Target, a potassium channel domain-containing protein from Triparma (possibly one domain of it): MIPSVLKTILFFASCYYYLHNHLPSSPPHFNFTDDLFDPLYFSVTVSSTVGFGDLGPQTRLSKCVVMLQMCTTVFNVFNCIKGILSPQEEQGGGKGKKGKGKSQ

Starting design, a 65-residue minibinder: DDDDDDDDSLYNAYQRFQRRGQRILVRRLREAAKKLAKDGSPESRKKARETRIYAYILKILLYFD

The predicted pose of the binder on its target:
């Protein structure tokens, strides 16, 4: 769960860095000031659905990429909610709980 | 018939698709860094180092699955 969120954050941060620094546009794809850190910060604000609004996409392409991250985040949340609402007895086929040591 | 099983398959397919996208992006970042390093200007070298940092982060993500 946490590794999947971290993967999403870092993947999209790398996408934002590439768009801003290696695919120049007029207007710029983003209003970043720190080329190295701001893409990571922005990716975190999108994944957390906070969206402070201090940074944002300015082109159709950058908006599309942000929409993809938002869809991915919704998918991850949906899977999390599914696990809470239906805690399925995931005794995991291969993991082998150390047998419920507490109860017999 | 089994939507629950389909959900697991969709999750696996999504993970494979995302890994493919990561591989492509690493490749693109490395190519861009090589191009910048070829210019040899101090500004291009700085940007190439930044580009390599992001490529390295993505490479580590591929390693972790």
């Amino acid at each position: 769960m946490i590794p999947s969120v971290l993967k999403t954050i870092l993947f999209f941060a790398s996408c934002y860095y590439y768009l801003h620094n290696h695919l120049p546009s007029s207007p710029p794809h983003f209003n970043f000031t720190d080329d190295l850190f701001d893409p990571l910060y922005f990716s975190v604000t999108v994944s957390s659905t906070v969206g402070f609004g201090d940074l944002g996409p300015q082109t159709r392409l950058s908006k599309c990429v942000v929409m993809l991250q938002m869809c991915t985040t919704v998918f991850n949340v949906f899977n999390c909610i599914k696990g809470i609402l239906s805690p399925q007895e995931e005794q995991g086929g291969g993991k082998g709980k150390k047998g419920k040591g507490k109860s017999q | 018939d089994d939507d629950d099983d389909d959900d697991d398959s969709l999750y696996n397919a999504y993970q494979r698709f995302q890994r493919r996208g990561q591989r492509i992006l690493v490749r693109r970042l490395r190519e861009a860094a090589k191009k910048l390093a070829k210019d040899g200007s101090p500004e291009s070298r700085k940007k190439a180092r930044e580009t390599r940092i992001y490529a390295y982060i993505l490479k580590i993500l591929l390693y972790f699955d």

The binder's two helices lie against a helical stretch of the target running from K7 to H22, which presents the aromatic rings of F11, Y17 and Y18. The site also takes in the target's loop residues D35 and L36 and, further along its chain, T72, F75 and K82. All structures and outcomes here come from modelling, and none has been checked by experiment. Each round mutates the template, meaning the leading design at that point, and is compared with it.

## Round 1

D7P, Y14T, T51Y and L58N together give a better predicted binder, which becomes the template. In helix 2, T51 hydrogen bonds to target Y17 and H22, whereas the larger Y51 lies against Y17, N21 and H22 and bonds to the backbone of the last two. N58 trades leucine's packing against target F11 and S14 for a hydrogen bond to S14.

P7 gives up a salt bridge to target K82, and T14 loses touch with T72 and F75. Elsewhere, binder Q15 and D65 gain polar links to target K7, while binder L36 leaves H22 and K47 loses its bond to Y17. The new polar pairings may outweigh the losses, but no single mutation can be credited.

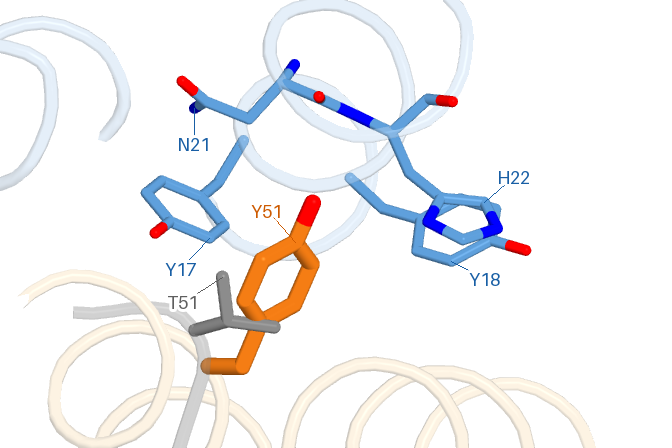
T51Y beside target Y17, Y18, N21 and H22, with the old side chain gray, the new one orange and target residues blue. Each close-up shows one of several predicted models, with close polar atoms joined by dashes; only those that persist from model to model count as bonds in the text.

## Round 2

Adding T14H and G21A is computed to be favorable, and both enter the template. In helix 1, H14 reaches target F75, which threonine does not, and A21 rests against target F11, which glycine only grazes. Each adds surface against an aromatic ring, and alanine may also steady the helix.

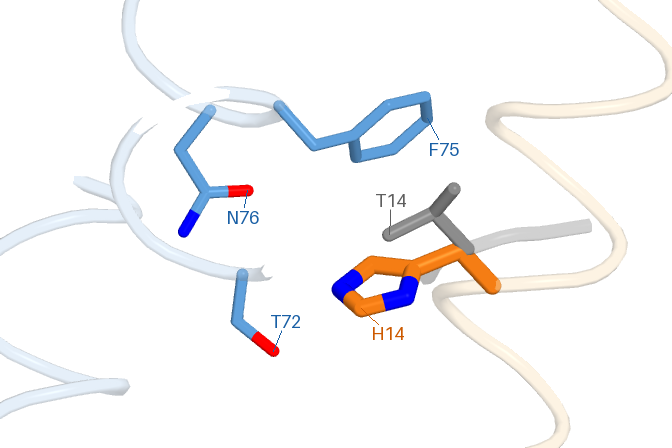
T14H with target T72, F75 and N76.

## Round 3

With Q15L, Q18L, L25T and R28S, the design is far less likely to bind, by the model. L15 cannot keep glutamine's hydrogen bond to target K7. Binder L25 nestles among target F11, S14, C15 and Y18, whereas the smaller T25 only brushes the first three. S28 still meets target Y18. New contacts, including binder L18 and H14 with target T72, apparently do not make up for the losses.

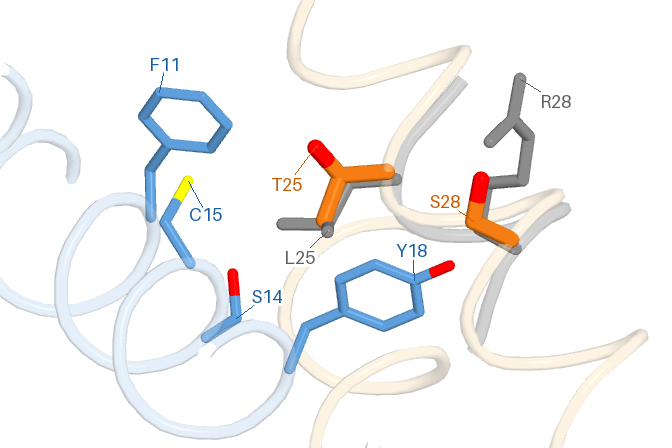
L25T and R28S near target F11, S14, C15 and Y18.

## Round 4

R28Y with Y51I is computed to be strongly unfavorable. In the template, R28 leans on target Y18 and Y51 covers Y17 and H22. The mutant cannot be placed reliably, so its contacts are unknown. Isoleucine may be a poor substitute for a flat ring, though the tyrosine at 28 could also be responsible.

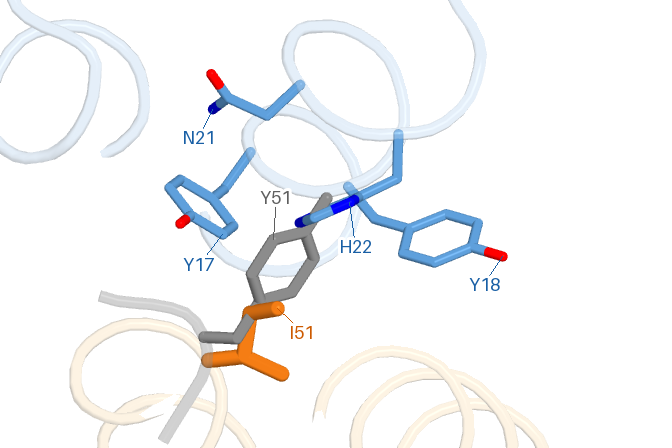
Y51I among target Y17, Y18, N21 and H22.

## Round 5

E50Q and Y54F make a much poorer predicted binder. Q50 keeps the hydrogen bond to target Y17 but lets go of L36. F54 remains against target S14, Y17 and L36, yet loses A13 and the hydrogen bond to the L36 backbone. Both conservative changes loosen the hold on the target's loop, which may explain the drop.

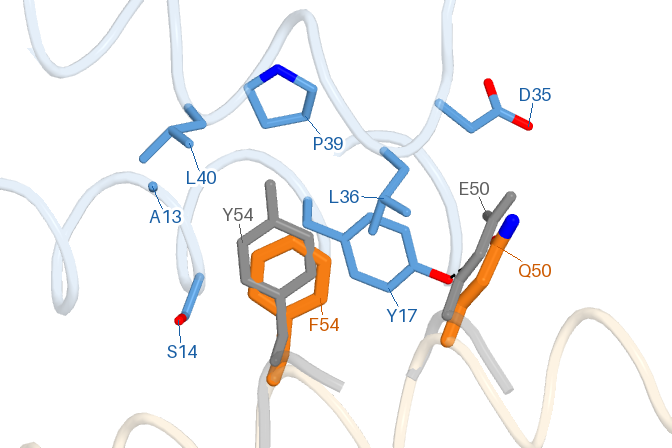
Y54F and E50Q with target A13, S14, Y17, D35 and L36.

## Round 6

The terminal mutations D1S and D65E are computed to be unfavorable. Position 1 makes no lasting contact either way. D65 forms a salt bridge with target K7, which E65 scarcely reaches, and binder L25 also slips off target C15. Glutamate keeps the charge, so the bridge may depend on side-chain length.

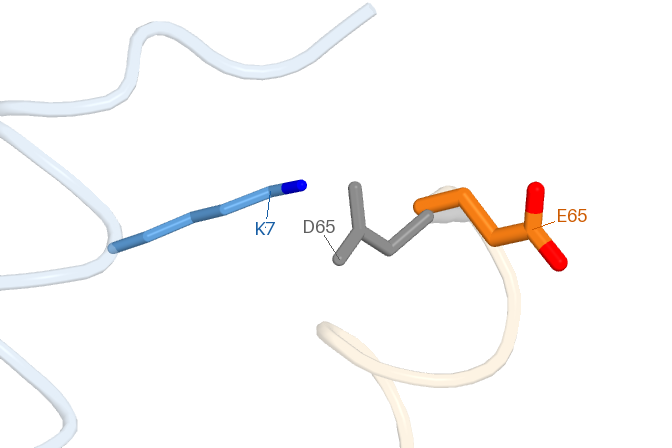
D65E next to target K7.

## Round 7

The model finds binding far less likely with E50P and Y51F. P50 still touches target Y17 but loses the hydrogen bond to it and the contact with L36. F51 spreads over target Y17, Y18, N21 and H22, without tyrosine's bond to the H22 backbone. Binder K47 also loses its links to target N21 and D35. Proline may distort helix 2, though this round cannot separate the mutations.

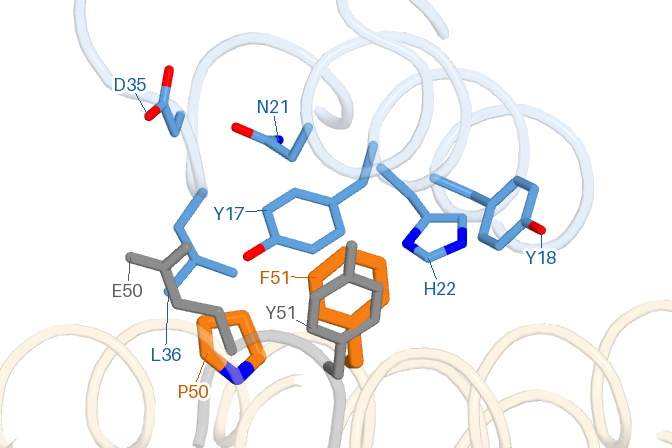
Y51F and E50P with target Y17, Y18, N21, H22, D35 and L36.

## Round 8

P7E, Q15A, L25V and I53V yield a far poorer predicted binder. E7 restores a salt bridge to target K82 but sits near the like-charged target E90. A15 loses the bond to target K7, V25 keeps only F11 from leucine's patch, and V53 touches target L36 as isoleucine does. As in round 3, the changes at 15 and 25 are plausible causes.

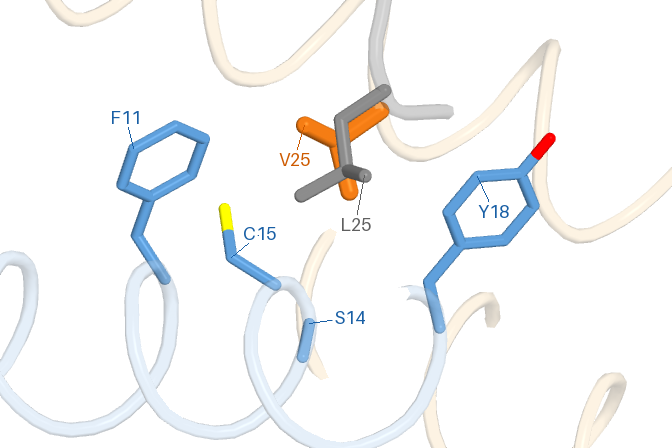
L25V facing target F11, S14, C15 and Y18.

## Round 9

Introducing D1R and L61R is computed to be highly unfavorable. Position 1 stays off the target. L61 lies against target I2, K7 and L10, but R61 holds none of them, and binder F64 loses I2 as well. A positive charge probably suits neither these hydrophobic side chains nor the neighboring lysine.

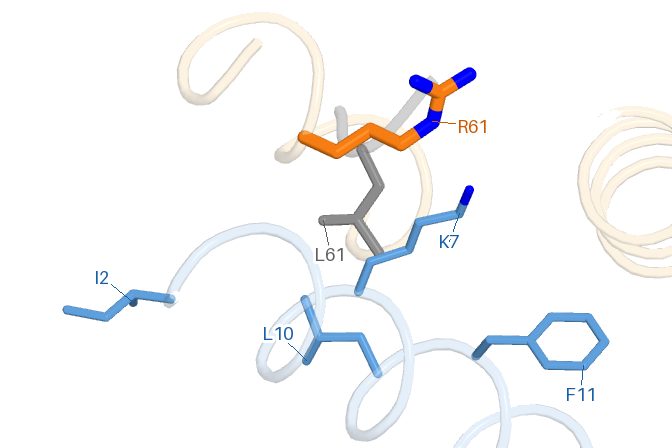
L61R near target I2, K7, L10 and F11.

## Round 10

Q22E plus Y51R leaves the design much less likely to bind, by the model. No dependable arrangement of the complex emerges. Charges replace Q22, which rests on target F11, and Y51, which covers Y17 and H22. Burying either charge could be costly.

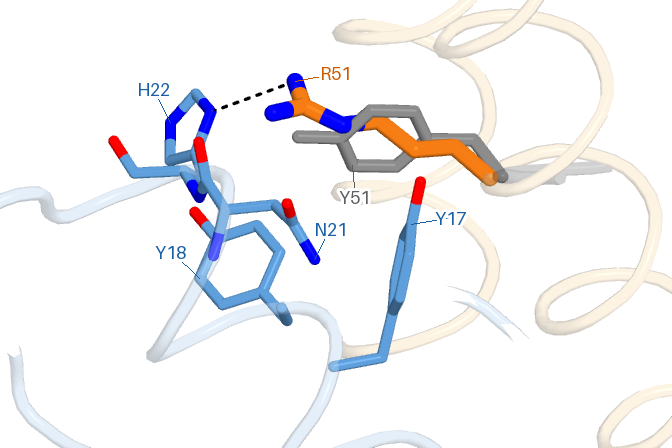
Y51R with target Y17, Y18, N21 and H22.

## Round 11

D2N and Y51F are computed to be roughly neutral, and the template is kept. Position 2 is away from the interface before and after. F51 again loses the bond to the target's H22 backbone while touching Y17, Y18, N21 and H22, and binder D8 gains a salt bridge to target K82. The ring at 51 therefore seems to matter more than its hydroxyl, which points to E50P as the problem in round 7.

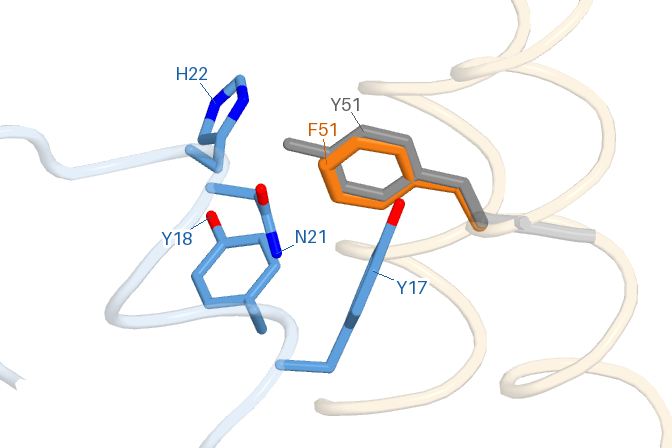
Y51F against target Y17, Y18, N21 and H22.

## Round 12

Combining E50K with D65G produces a much poorer predicted binder. K50 forms a salt bridge with target D35 but drops the hydrogen bond to Y17, while binder K47 loses its own links to D35 and N21. One lysine may simply displace the other. G65, meanwhile, has no side chain to bridge to target K7.

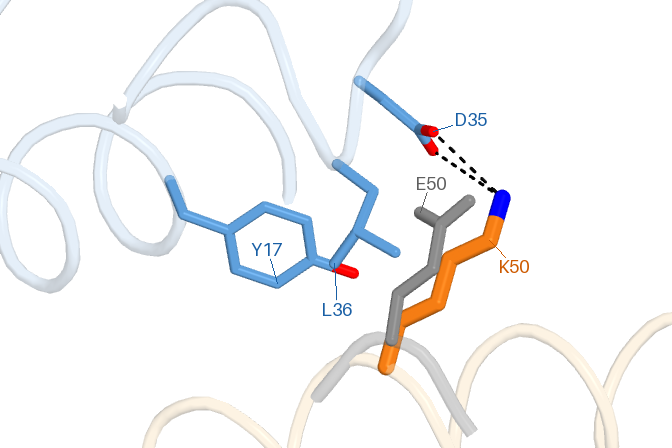
E50K with target Y17, D35 and L36.

## Round 13

A21Q and L25A are computed to be very unfavorable. Q21 touches target F11 as alanine does, but A25 retains only F11, abandoning S14, C15 and Y18. Binder L61 and F64 also leave target I2. A small residue at 25 probably leaves this patch underfilled.

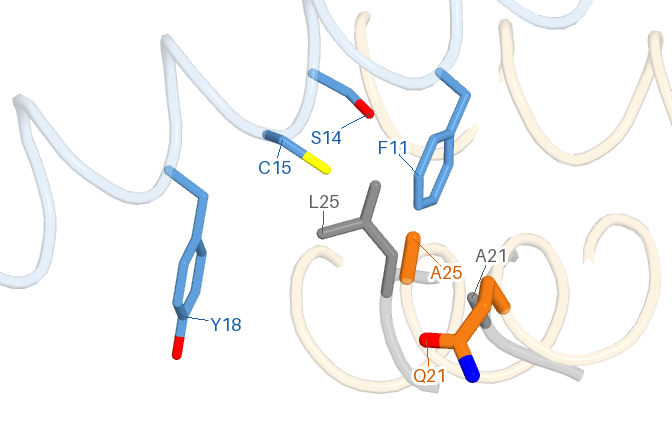
L25A and A21Q beside target F11, S14, C15 and Y18.

## Round 14

After Q22L and N58L, binding is far less likely, by the model. Q22 normally meets target F11, and N58 hydrogen bonds to target S14, a bond leucine cannot make. The mutant's position is too uncertain to read contacts from. Since the starting design also has L58, that residue alone need not prevent docking.

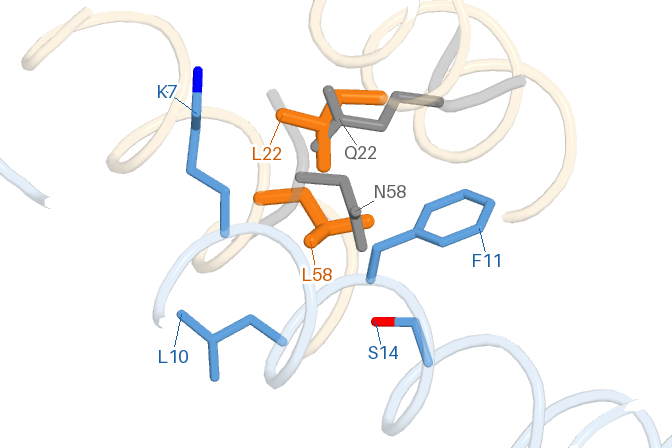
N58L and Q22L with target K7, L10, F11 and S14.

## Round 15

The P7I and Y54K mutant is a far poorer predicted binder, and the model settles on no trustworthy complex. P7 has only a glancing contact with target K82, whereas Y54 fits among A13, S14, Y17 and L36 and bonds to the L36 backbone. Replacing that ring with a flexible, charged chain seems the likelier cause.

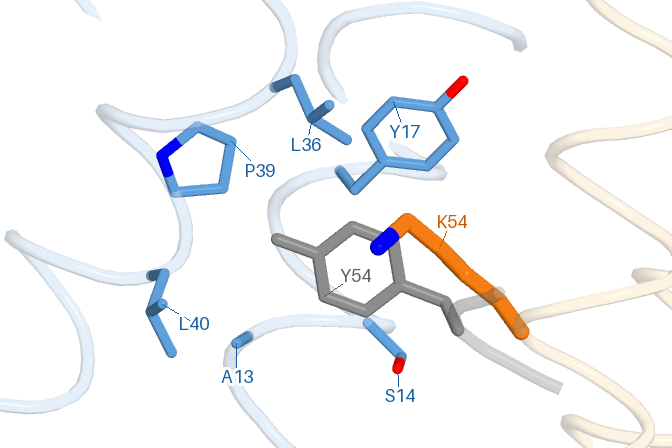
Y54K among target A13, S14, Y17, L36, P39 and L40.

## Round 16

Pairing L29N with Y51F is computed to be sharply unfavorable. L29 sits against target Y18, while the polar N29 only skims S14, Y17 and Y18. F51 makes the same contacts as in round 11, and binder L61 and F64 lose target I2. Because Y51F is tolerated in that round, L29N probably accounts for the drop.

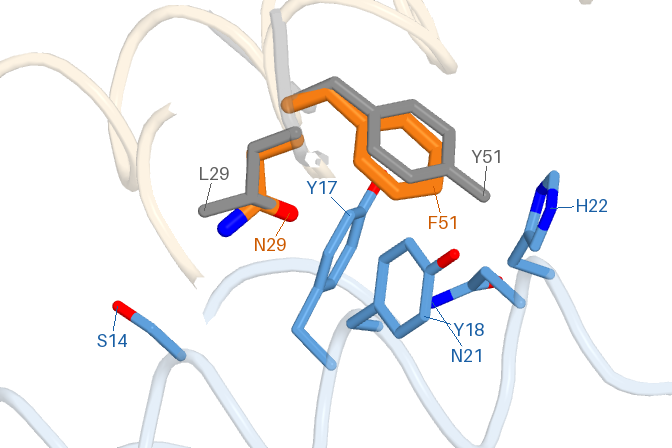
Y51F and L29N with target S14, Y17, Y18, N21 and H22.

## Round 17

L25Q with D65Q makes the design much less likely to bind, by the model. Q25 keeps target F11 and C15 and hydrogen bonds to the side chain and backbone of S14, but leaves Y18. Neutral Q65 loses the salt bridge to target K7. The added hydrogen bonds apparently cannot offset losing the leucine, the bridge or both.

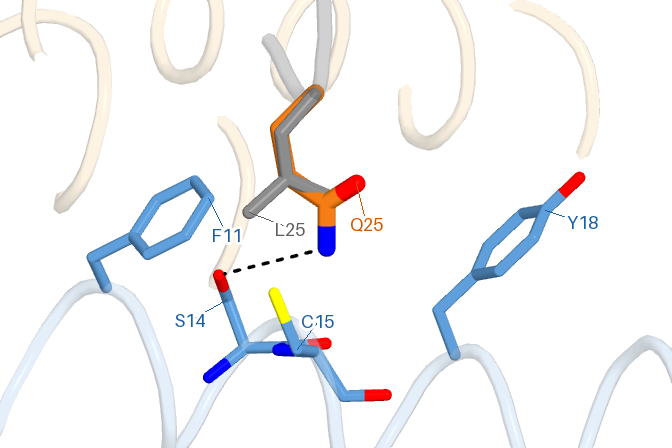
L25Q near target F11, S14, C15 and Y18.

## Round 18

D1N and R28L give a better predicted binder, and both are carried forward. Position 1 remains clear of the target. L28 lies against target Y18 as arginine does, while binder L25 loses its contact with that ring. Leucine may be a better nonpolar partner for Y18, but the contacts alone do not explain the gain, and D1N may contribute.

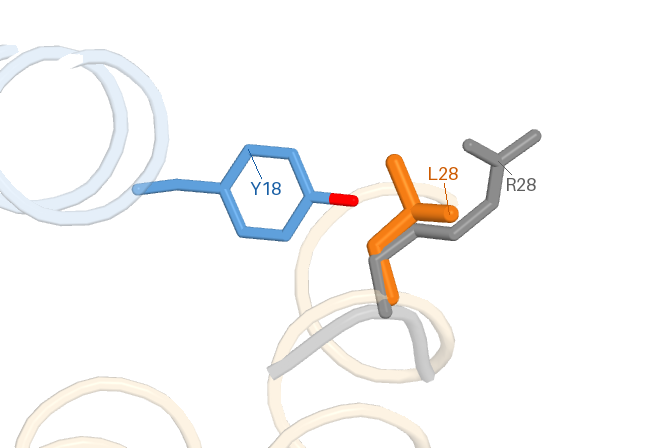
R28L beside target Y18.

## The resulting design

The round 18 design is the best overall, carrying D1N, D7P, Y14H, G21A, R28L, T51Y and L58N. It is a far better predicted binder than the start, and its interface is modelled with confidence.

Final sequence: NDDDDDPDSLYNAHQRFQRRAQRILVRLLREAAKKLAKDGSPESRKKAREYRIYAYINKILLYFD

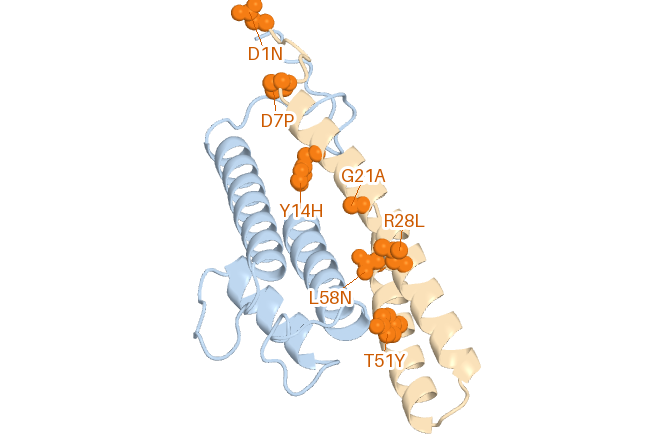
The whole final complex, with the target pale blue, the binder pale orange and side chains that differ from the start as orange spheres.

## What the target wants

Because mutations are tested in groups, preferences at single positions are inferences. On binder helix 1, the predictions favor a largely nonpolar face: A21 and L25 against target F11, and L28 and L29 against target Y18, with H14 meeting target F75. On helix 2, they favor an aromatic ring at 51 over target Y17 and H22, tyrosine at 54 reaching the target's L36 backbone, and leucine at 61 beside target L10.

Around this core, the favored designs keep specific polar pairs: binder E50 with target Y17, K47 with target N21 and D35, N58 with target S14, and both Q15 and D65 with target K7.

The predictions disfavor smaller or polar residues at binder positions 25 and 29, positive charges at 51, 54 and 61, and replacing E50 or D65, even conservatively. A new salt bridge or hydrogen bond is not expected to help when it comes at the cost of these established contacts.